# Mutating a nanobody against a DUF4402 domain-containing protein

A single strand glutamine meets three CDR2 side chains where the starting nanobody sits on its target, a DUF4402 domain-containing protein from Candidatus Aminicenantes. Nothing here has been assayed: all structures and effects on binding are model predictions.

Target sequence: MIRLFWLWSSILITSSLMLTAGGTPQHWSITISVYPTAITFPPADPDLEPVVAANSSVRVQITTSPPNRRWELLIRAEGNLVSAGGQVISISNISWTAAPQPPFRDGVLAAGQNLVLATGGRGKLTGEVFFSFQNSWSYVAGEYTQIITFTASLL

Starting nanobody: QVQLVESGGGSVQAGGSLRLSCAASGNTYRVKVMGWFRQGPGKEREGVASIYLIRNKGYYTDSVKGRFTISQDNAKNTIYLQMNSLKPEDTAMYFCAGRVATGGSFFDPGYYDYWGRGTQVTVSS

This is the structural model for those sequences.
Amino acid sequence: MIRLFWLWSSILITSSLMLTAGGTPQHWSITISVYPTAITFPPADPDLEPVVAANSSVRVQITTSPPNRRWELLIRAEGNLVSAGGQVISISNISWTAAPQPPFRDGVLAAGQNLVLATGGRGKLTGEVFFSFQNSWSYVAGEYTQIITFTASLL
Amino acid sequence: QVQLVESGGGSVQAGGSLRLSCAASGNTYRVKVMGWFRQGPGKEREGVASIYLIRNKGYYTDSVKGRFTISQDNAKNTIYLQMNSLKPEDTAMYFCAGRVATGGSFFDPGYYDYWGRGTQVTVSS
């Protein structure tokens, strides 16, 4: 029996801002920068690479004004990995590790759920997020994609 | 940095069991995969079992599948190797190792960043 491990996964990355209910004072702000805006998991033999690292880490930068405001950074997968042919791989097969810790934390993606990636409260912070894909022989060969959204909120 | 300290080694007769422990200290948040390697007399160091910590998923070489179980206690920053049905061929110095990178083979020692000093396991016939 010949098994195929030709599976390419791509993640498009977007960012957004969320303000607390009741409004943020006019002079308070939060900004987020996320780069790159796309990452891929190249094909790999599941026997040799049971976990596949993404082709690039994702750099995240958060700045608040005034710098003493507490903030929260959320990560959300907009759905499962989906191919053009309609095949689905659960997004829970993508995990992340992040640095520095604190304030970042590791996790596993879940479809449609906002998960806490980091919380902080001082000035400018730069972090790196490293995505990994749980490899398997069980997937149908193809190119799979999904969107991940980073959301920064003042607390 | 990260320090790894193994314990639980010793001598046992064939068919017996031992449980190895590896306690991690320092910047343990950096370690994403931990594993056990072993080196017998006149042999190269070889992988035994590895655990991808965030998913609590263990991986095993063929020579130990079904006999050894790797596990973790996250609250104690400790991993364990339960070794059952021991054979004289399992006699070796066992090393705990930790790595930052998640990609690549879990049994290639070149991917591991932190190493313990080892604990001796001796299995007599």

Numbering is sequential along each chain. Each step mutates the incumbent, the best design so far, and residues belong to the nanobody unless assigned to the target.

## Proline in place of Ser105

This variant is predicted to bind more strongly than the starting design. In CDR3, serine only grazes the target's Leu48, whereas proline rests against its Glu49 and may also stiffen the loop. The mutation is kept.

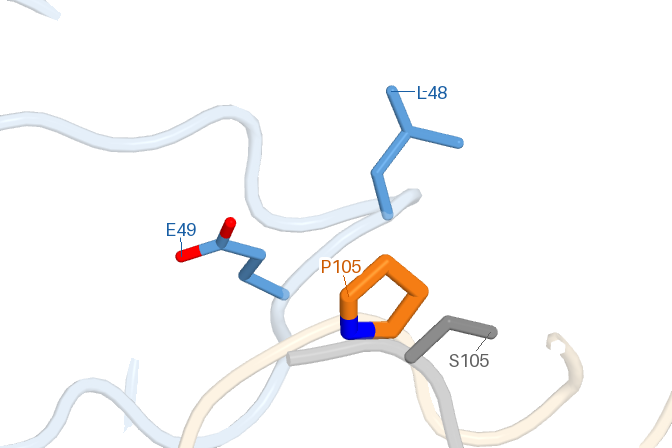
Proline in place of Ser105 near target Leu48 and Glu49, with the old side chain gray, the new orange and the target blue. Throughout, dashed lines are the polar contacts of just the one model drawn; the text follows the consensus of the predictions, so the two can differ.

## Alanine in place of Gly103, histidine in place of Phe106

These CDR3 mutations are predicted to destabilize the complex greatly, leaving no reliable pose. Gly103 skims the target's Val51 and Ala53, and Phe106 covers its Pro50 and Val51. Crowding or a more polar ring could be responsible.

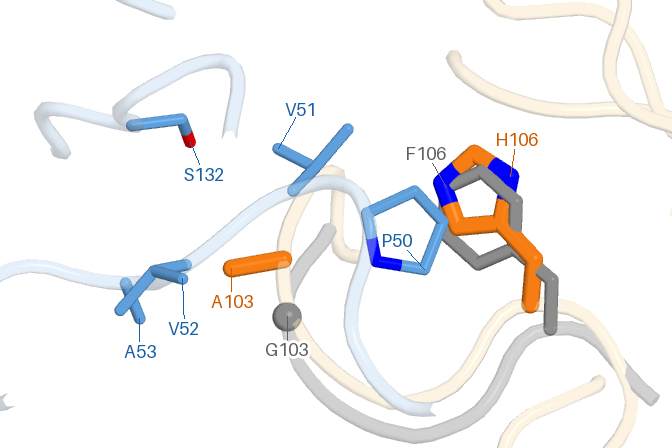
Alanine 103 and histidine 106 near target Pro50, Val51 and Ala53.

## Aspartate in place of Tyr52, tyrosine in place of Phe106

With both introduced, the computed verdict is severe impairment, and placement becomes uncertain. Tyr52 in CDR2 lies against the target's Val51 and hydrogen-bonds to its Ser95. A short, charged aspartate seems unlikely to do both, although the pairing prevents firm blame.

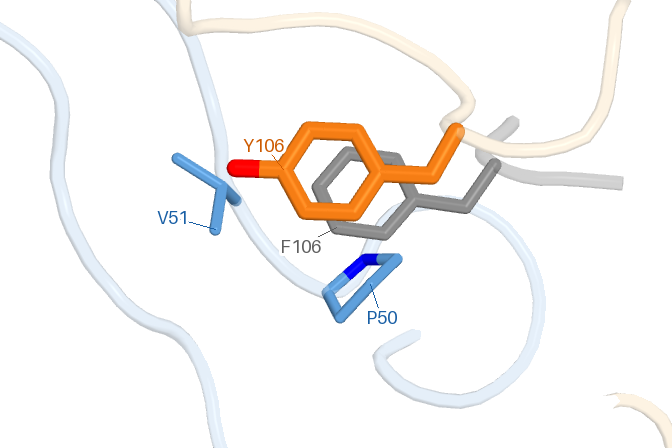
Tyrosine in place of Phe106 beside target Pro50 and Val51.

## Proline in place of Arg55

This CDR2 mutation sharply reduces predicted binding and yields no trustworthy complex. Arginine hydrogen-bonds to the target's Ser92 backbone and Gln134, and proline has neither its reach nor its donors.

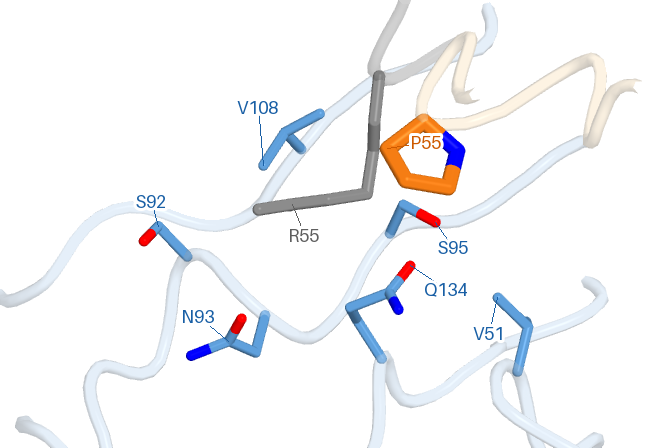
Proline in place of Arg55 near target Ser92 and Gln134.

## Leucine in place of Thr102, tyrosine in place of Gly104

Modelled recognition is far poorer than in the incumbent, with no settled pose. Thr102 hydrogen-bonds to the target's Ser132, while Gly104 brushes its Leu48 to Val51 stretch. Either enlargement might crowd CDR3.

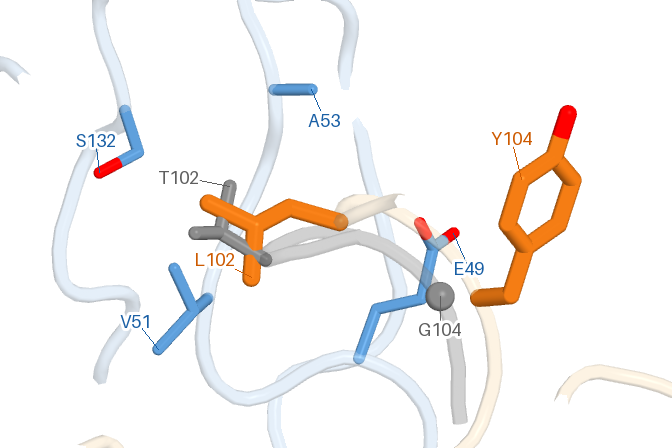
Leucine 102 and tyrosine 104 near target Glu49, Val51 and Ser132.

## Valine in place of Thr102

Here predicted binding holds about steady. Valine, shaped like threonine, trades the bond to the target's Ser132 for contact with its Val51, and Arg55 gains contact with target Asn93. The hydroxyl appears dispensable, but the incumbent stays.

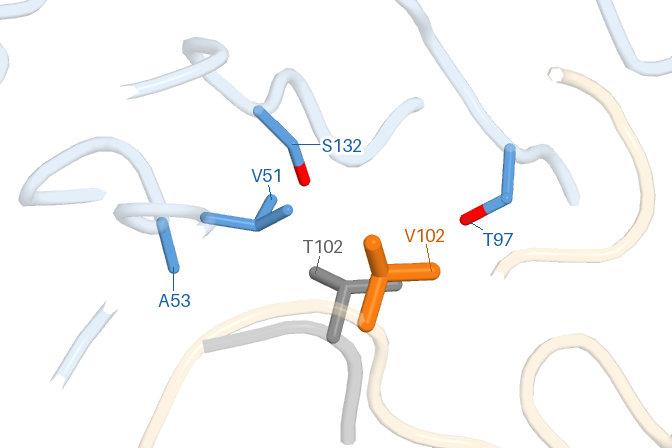
Valine in place of Thr102 near target Val51 and Ser132.

## Serine in place of Tyr59

Set against the incumbent, this CDR2 variant is a stronger predicted binder. Tyrosine leans on the target's Pro50 and hydrogen-bonds to its Gln134, while serine scarcely reaches Pro50. However, Arg55 gains a hydrogen bond to target Asn93 and nestles against it and Gln134, suggesting that removing the ring lets arginine settle better. Ser59 is carried forward.

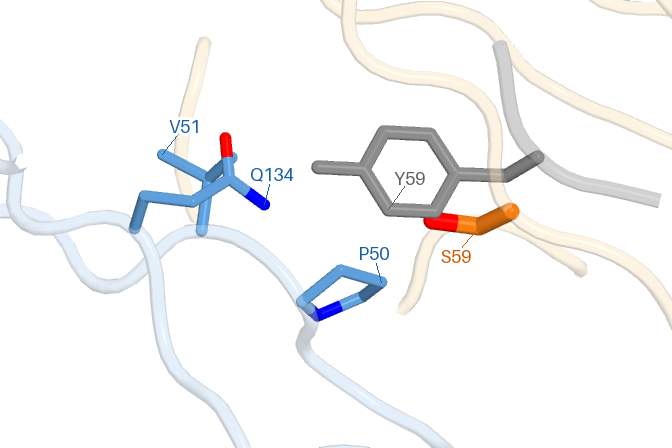
Serine in place of Tyr59 near target Pro50 and Gln134.

## Lysine in place of Arg55, threonine in place of Pro105

The pair strongly destabilizes the modelled complex, which has no dependable pose. Lysine keeps the charge but lacks the guanidinium suited to bonding both Ser92 and Asn93 of the target. Threonine removes the ring beside target Glu49, so either change could matter.

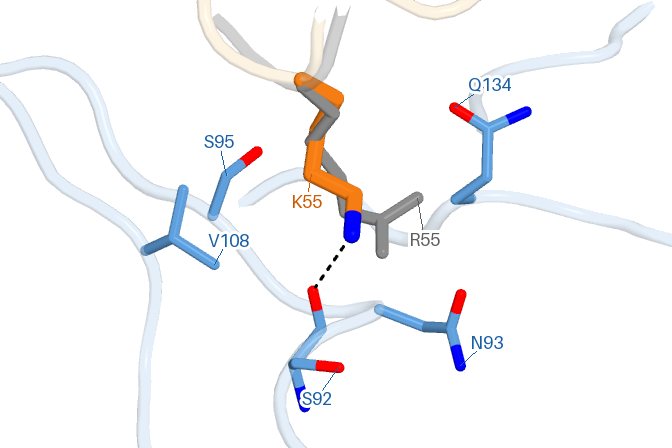
Lysine in place of Arg55 near target Ser92, Asn93 and Gln134.

## Aspartate in place of Tyr29

The predicted verdict for this CDR1 mutation is marked impairment. Tyrosine only just reaches the target's Gln101, and aspartate makes no consistent contact. So small a change in contacts does not explain the loss.

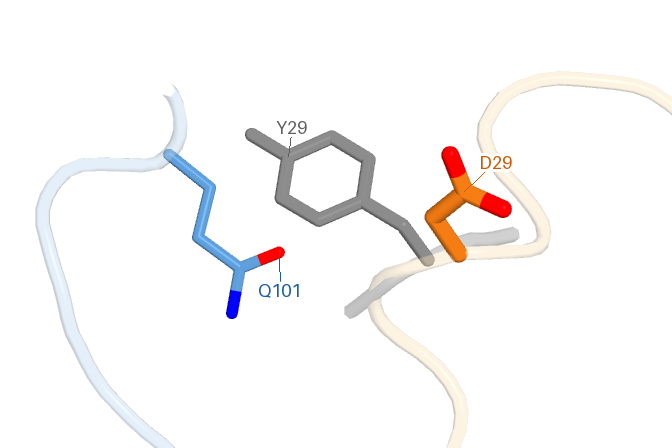
Aspartate in place of Tyr29 near target Gln101.

## Phenylalanine in place of Gly103

This mutation greatly reduces computed binding and leaves the pose unresolved. Together with the earlier alanine variant, it suggests little room beside the target's Val51 and Ala53, or a need for glycine's backbone freedom.

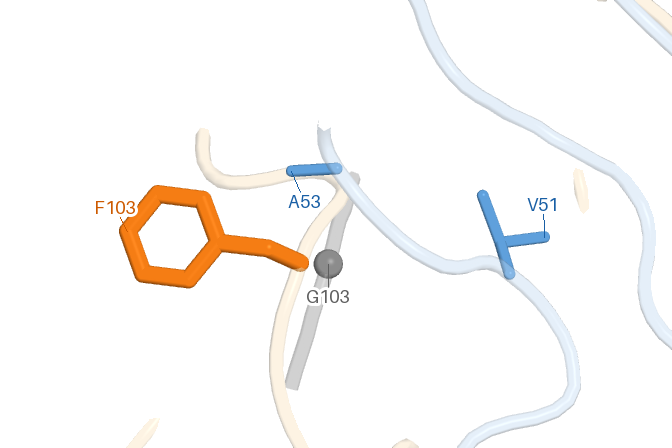
Phenylalanine in place of Gly103, laid onto the earlier design's pose near target Val51 and Ala53.

## Proline in place of Phe106

Predicted recognition is much poorer, without a credible placement. Besides covering the target's Pro50 and Val51, Phe106 now shows a backbone-to-backbone hydrogen bond with its Leu48. Proline removes the aromatic surface and, lacking an amide hydrogen, may disrupt that bond.

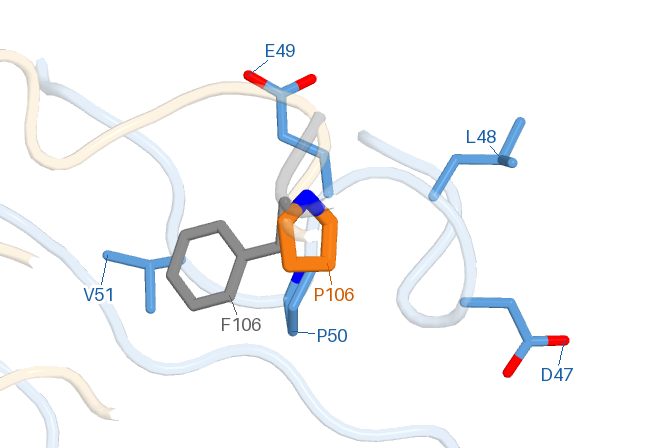
Proline in place of Phe106 beside target Leu48, Pro50 and Val51.

## Proline in place of Arg55, with Ser59 present

Predicted binding deteriorates steeply, and again no firm pose emerges. Arginine here engages the target's Ser92, Asn93 and Gln134, a network that proline presumably cannot replace.

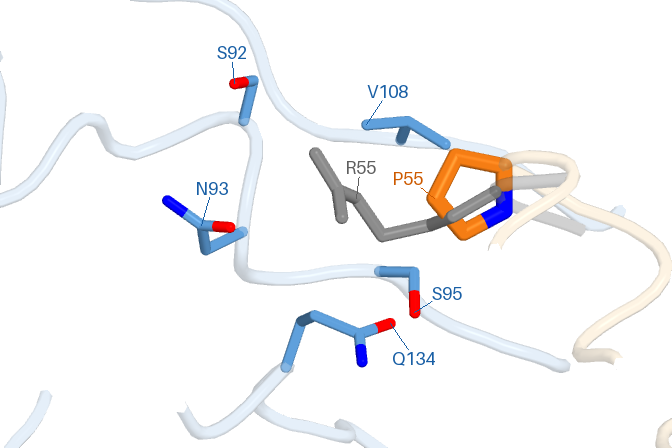
Proline in place of Arg55, laid onto the earlier design's pose near target Ser92, Asn93 and Gln134.

## Tyrosine in place of Ser59, valine in place of Pro105

This variant is expected to bind far more weakly than the incumbent. Tyrosine recovers its contacts with the target's Pro50 and Gln134, but Arg55 loses its bond to target Asn93, and valine only skims target Leu48 and Glu49. Both earlier gains are undone, and new contacts from Tyr29 and Ile54 apparently cannot compensate.

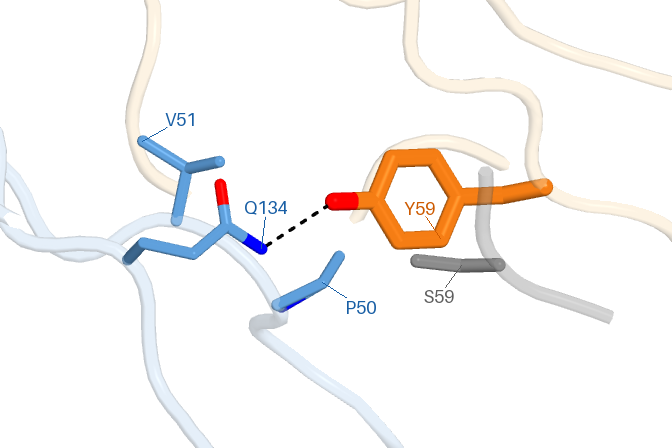
Tyrosine in place of Ser59 near target Pro50 and Gln134.

## Serine in place of Lys57, tyrosine in place of Phe106

Together these stabilize the predicted complex. In CDR2, serine hydrogen-bonds to the target's Gln134, which lysine merely lay against, and Arg55 gains contact with target Ser95. Tyrosine preserves phenylalanine's contacts with target Leu48, Pro50 and Val51. Neither mutation can take sole credit, but tyrosine's acceptance points to Asp52 as the likelier earlier problem. Both are kept.

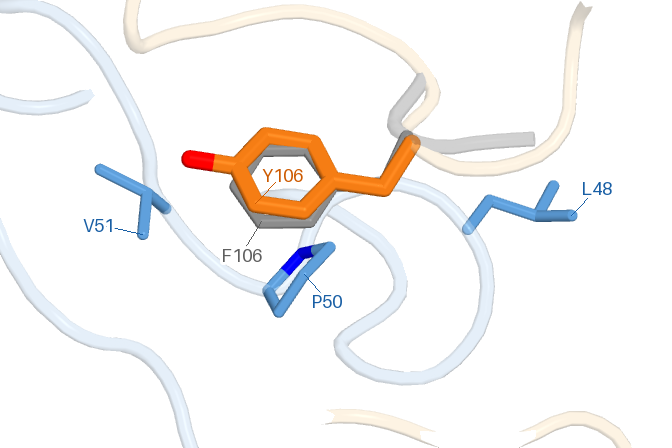
Tyrosine in place of Phe106 beside target Leu48, Pro50 and Val51.

## Valine in place of Tyr106

With valine introduced, the model's verdict is heavy impairment. The backbone bond to the target's Leu48 and contact with its Pro50 survive, but contact with its Val51 disappears. A small hydrophobic group seems unable to span this patch.

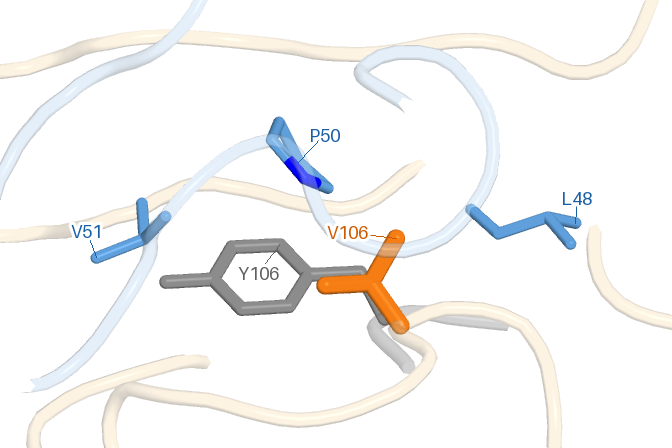
Valine in place of Tyr106 beside target Leu48, Pro50 and Val51.

## Isoleucine in place of Lys32, aspartate in place of Ser57

These mutations drastically reduce predicted binding and leave the placement in doubt. Lys32 in CDR1 lies along the target's Thr97 and forms a salt bridge with its Asp106, which isoleucine cannot do. Aspartate may also disturb the bond to target Gln134.

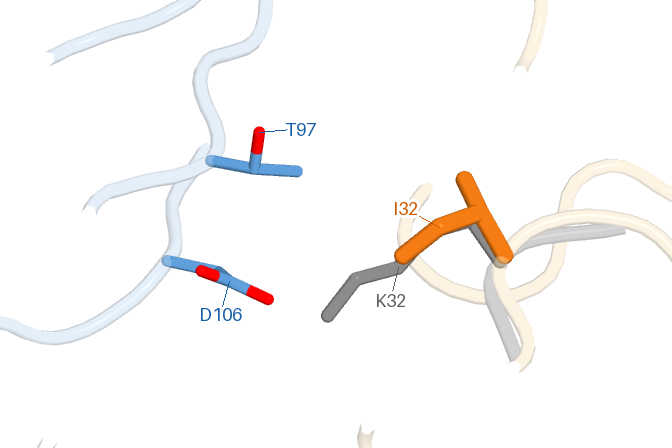
Isoleucine in place of Lys32, laid onto the earlier design's pose near target Thr97 and Asp106.

## Asparagine in place of Thr102, proline in place of Gly104

Computed recognition falls far below the incumbent's, with no convincing pose. Since valine was tolerated, losing the bond to the target's Ser132 is probably insufficient explanation. Asparagine's different shape, or proline's constraint beside target Leu48, Glu49 and Val51, may distort CDR3.

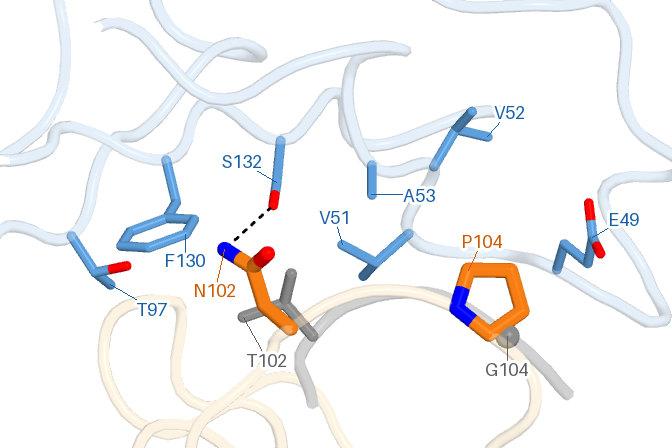
Asparagine 102 and proline 104 near target Glu49, Val51 and Ser132.

## Lysine in place of Tyr106

Modelled binding deteriorates badly, and the nanobody cannot be placed reliably. A flexible, charged chain is probably a poor substitute for a ring over the target's nonpolar Pro50 and Val51.

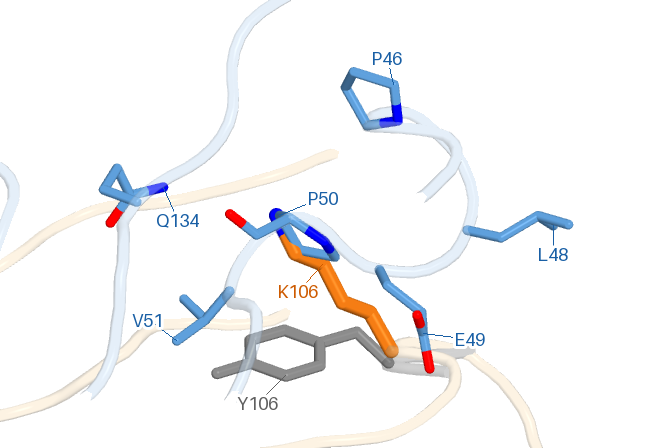
Lysine in place of Tyr106, laid onto the earlier design's pose near target Pro50 and Val51.

## What the target wants from a binder

The best design carries Ser57, Ser59, Pro105 and Tyr106. It is predicted to bind far better than the start, with a confidently modelled interface.

Final nanobody: QVQLVESGGGSVQAGGSLRLSCAASGNTYRVKVMGWFRQGPGKEREGVASIYLIRNSGSYTDSVKGRFTISQDNAKNTIYLQMNSLKPEDTAMYFCAGRVATGGPYFDPGYYDYWGRGTQVTVSS

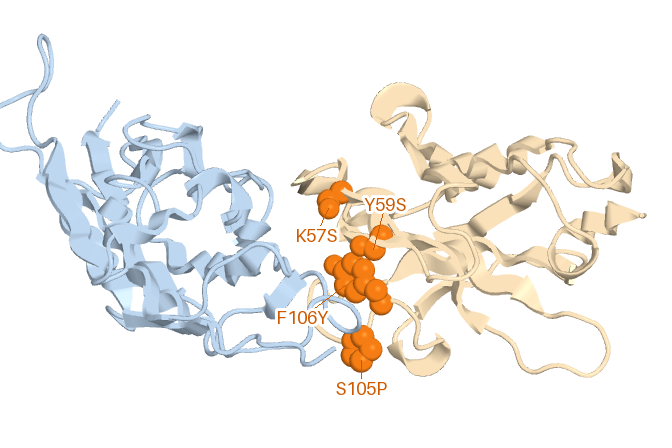
The final complex, with the target pale blue, the binder pale orange and the side chains that differ from the start as orange spheres.

The predictions favor a phenylalanine or tyrosine at binder position 106, covering the target's Pro50 and Val51, with proline at 105 against its Glu49. They favor arginine at 55 reaching the target's Ser92, Asn93, Ser95 and Gln134, accompanied by serines at 57 and 59. Position 102 accepts threonine or valine, both small and branched. Tyr52 at the target's Val51 and Ser95, Lys32 at its Asp106, and Gly104 seem worth preserving, although each was changed only alongside another residue. Ile54, which contacts target Asp106, remains untested.

The predictions disfavor enlarging Gly103, placing proline at 55, introducing aspartate at 29, and exchanging the aromatic ring at 106 for a small or charged side chain.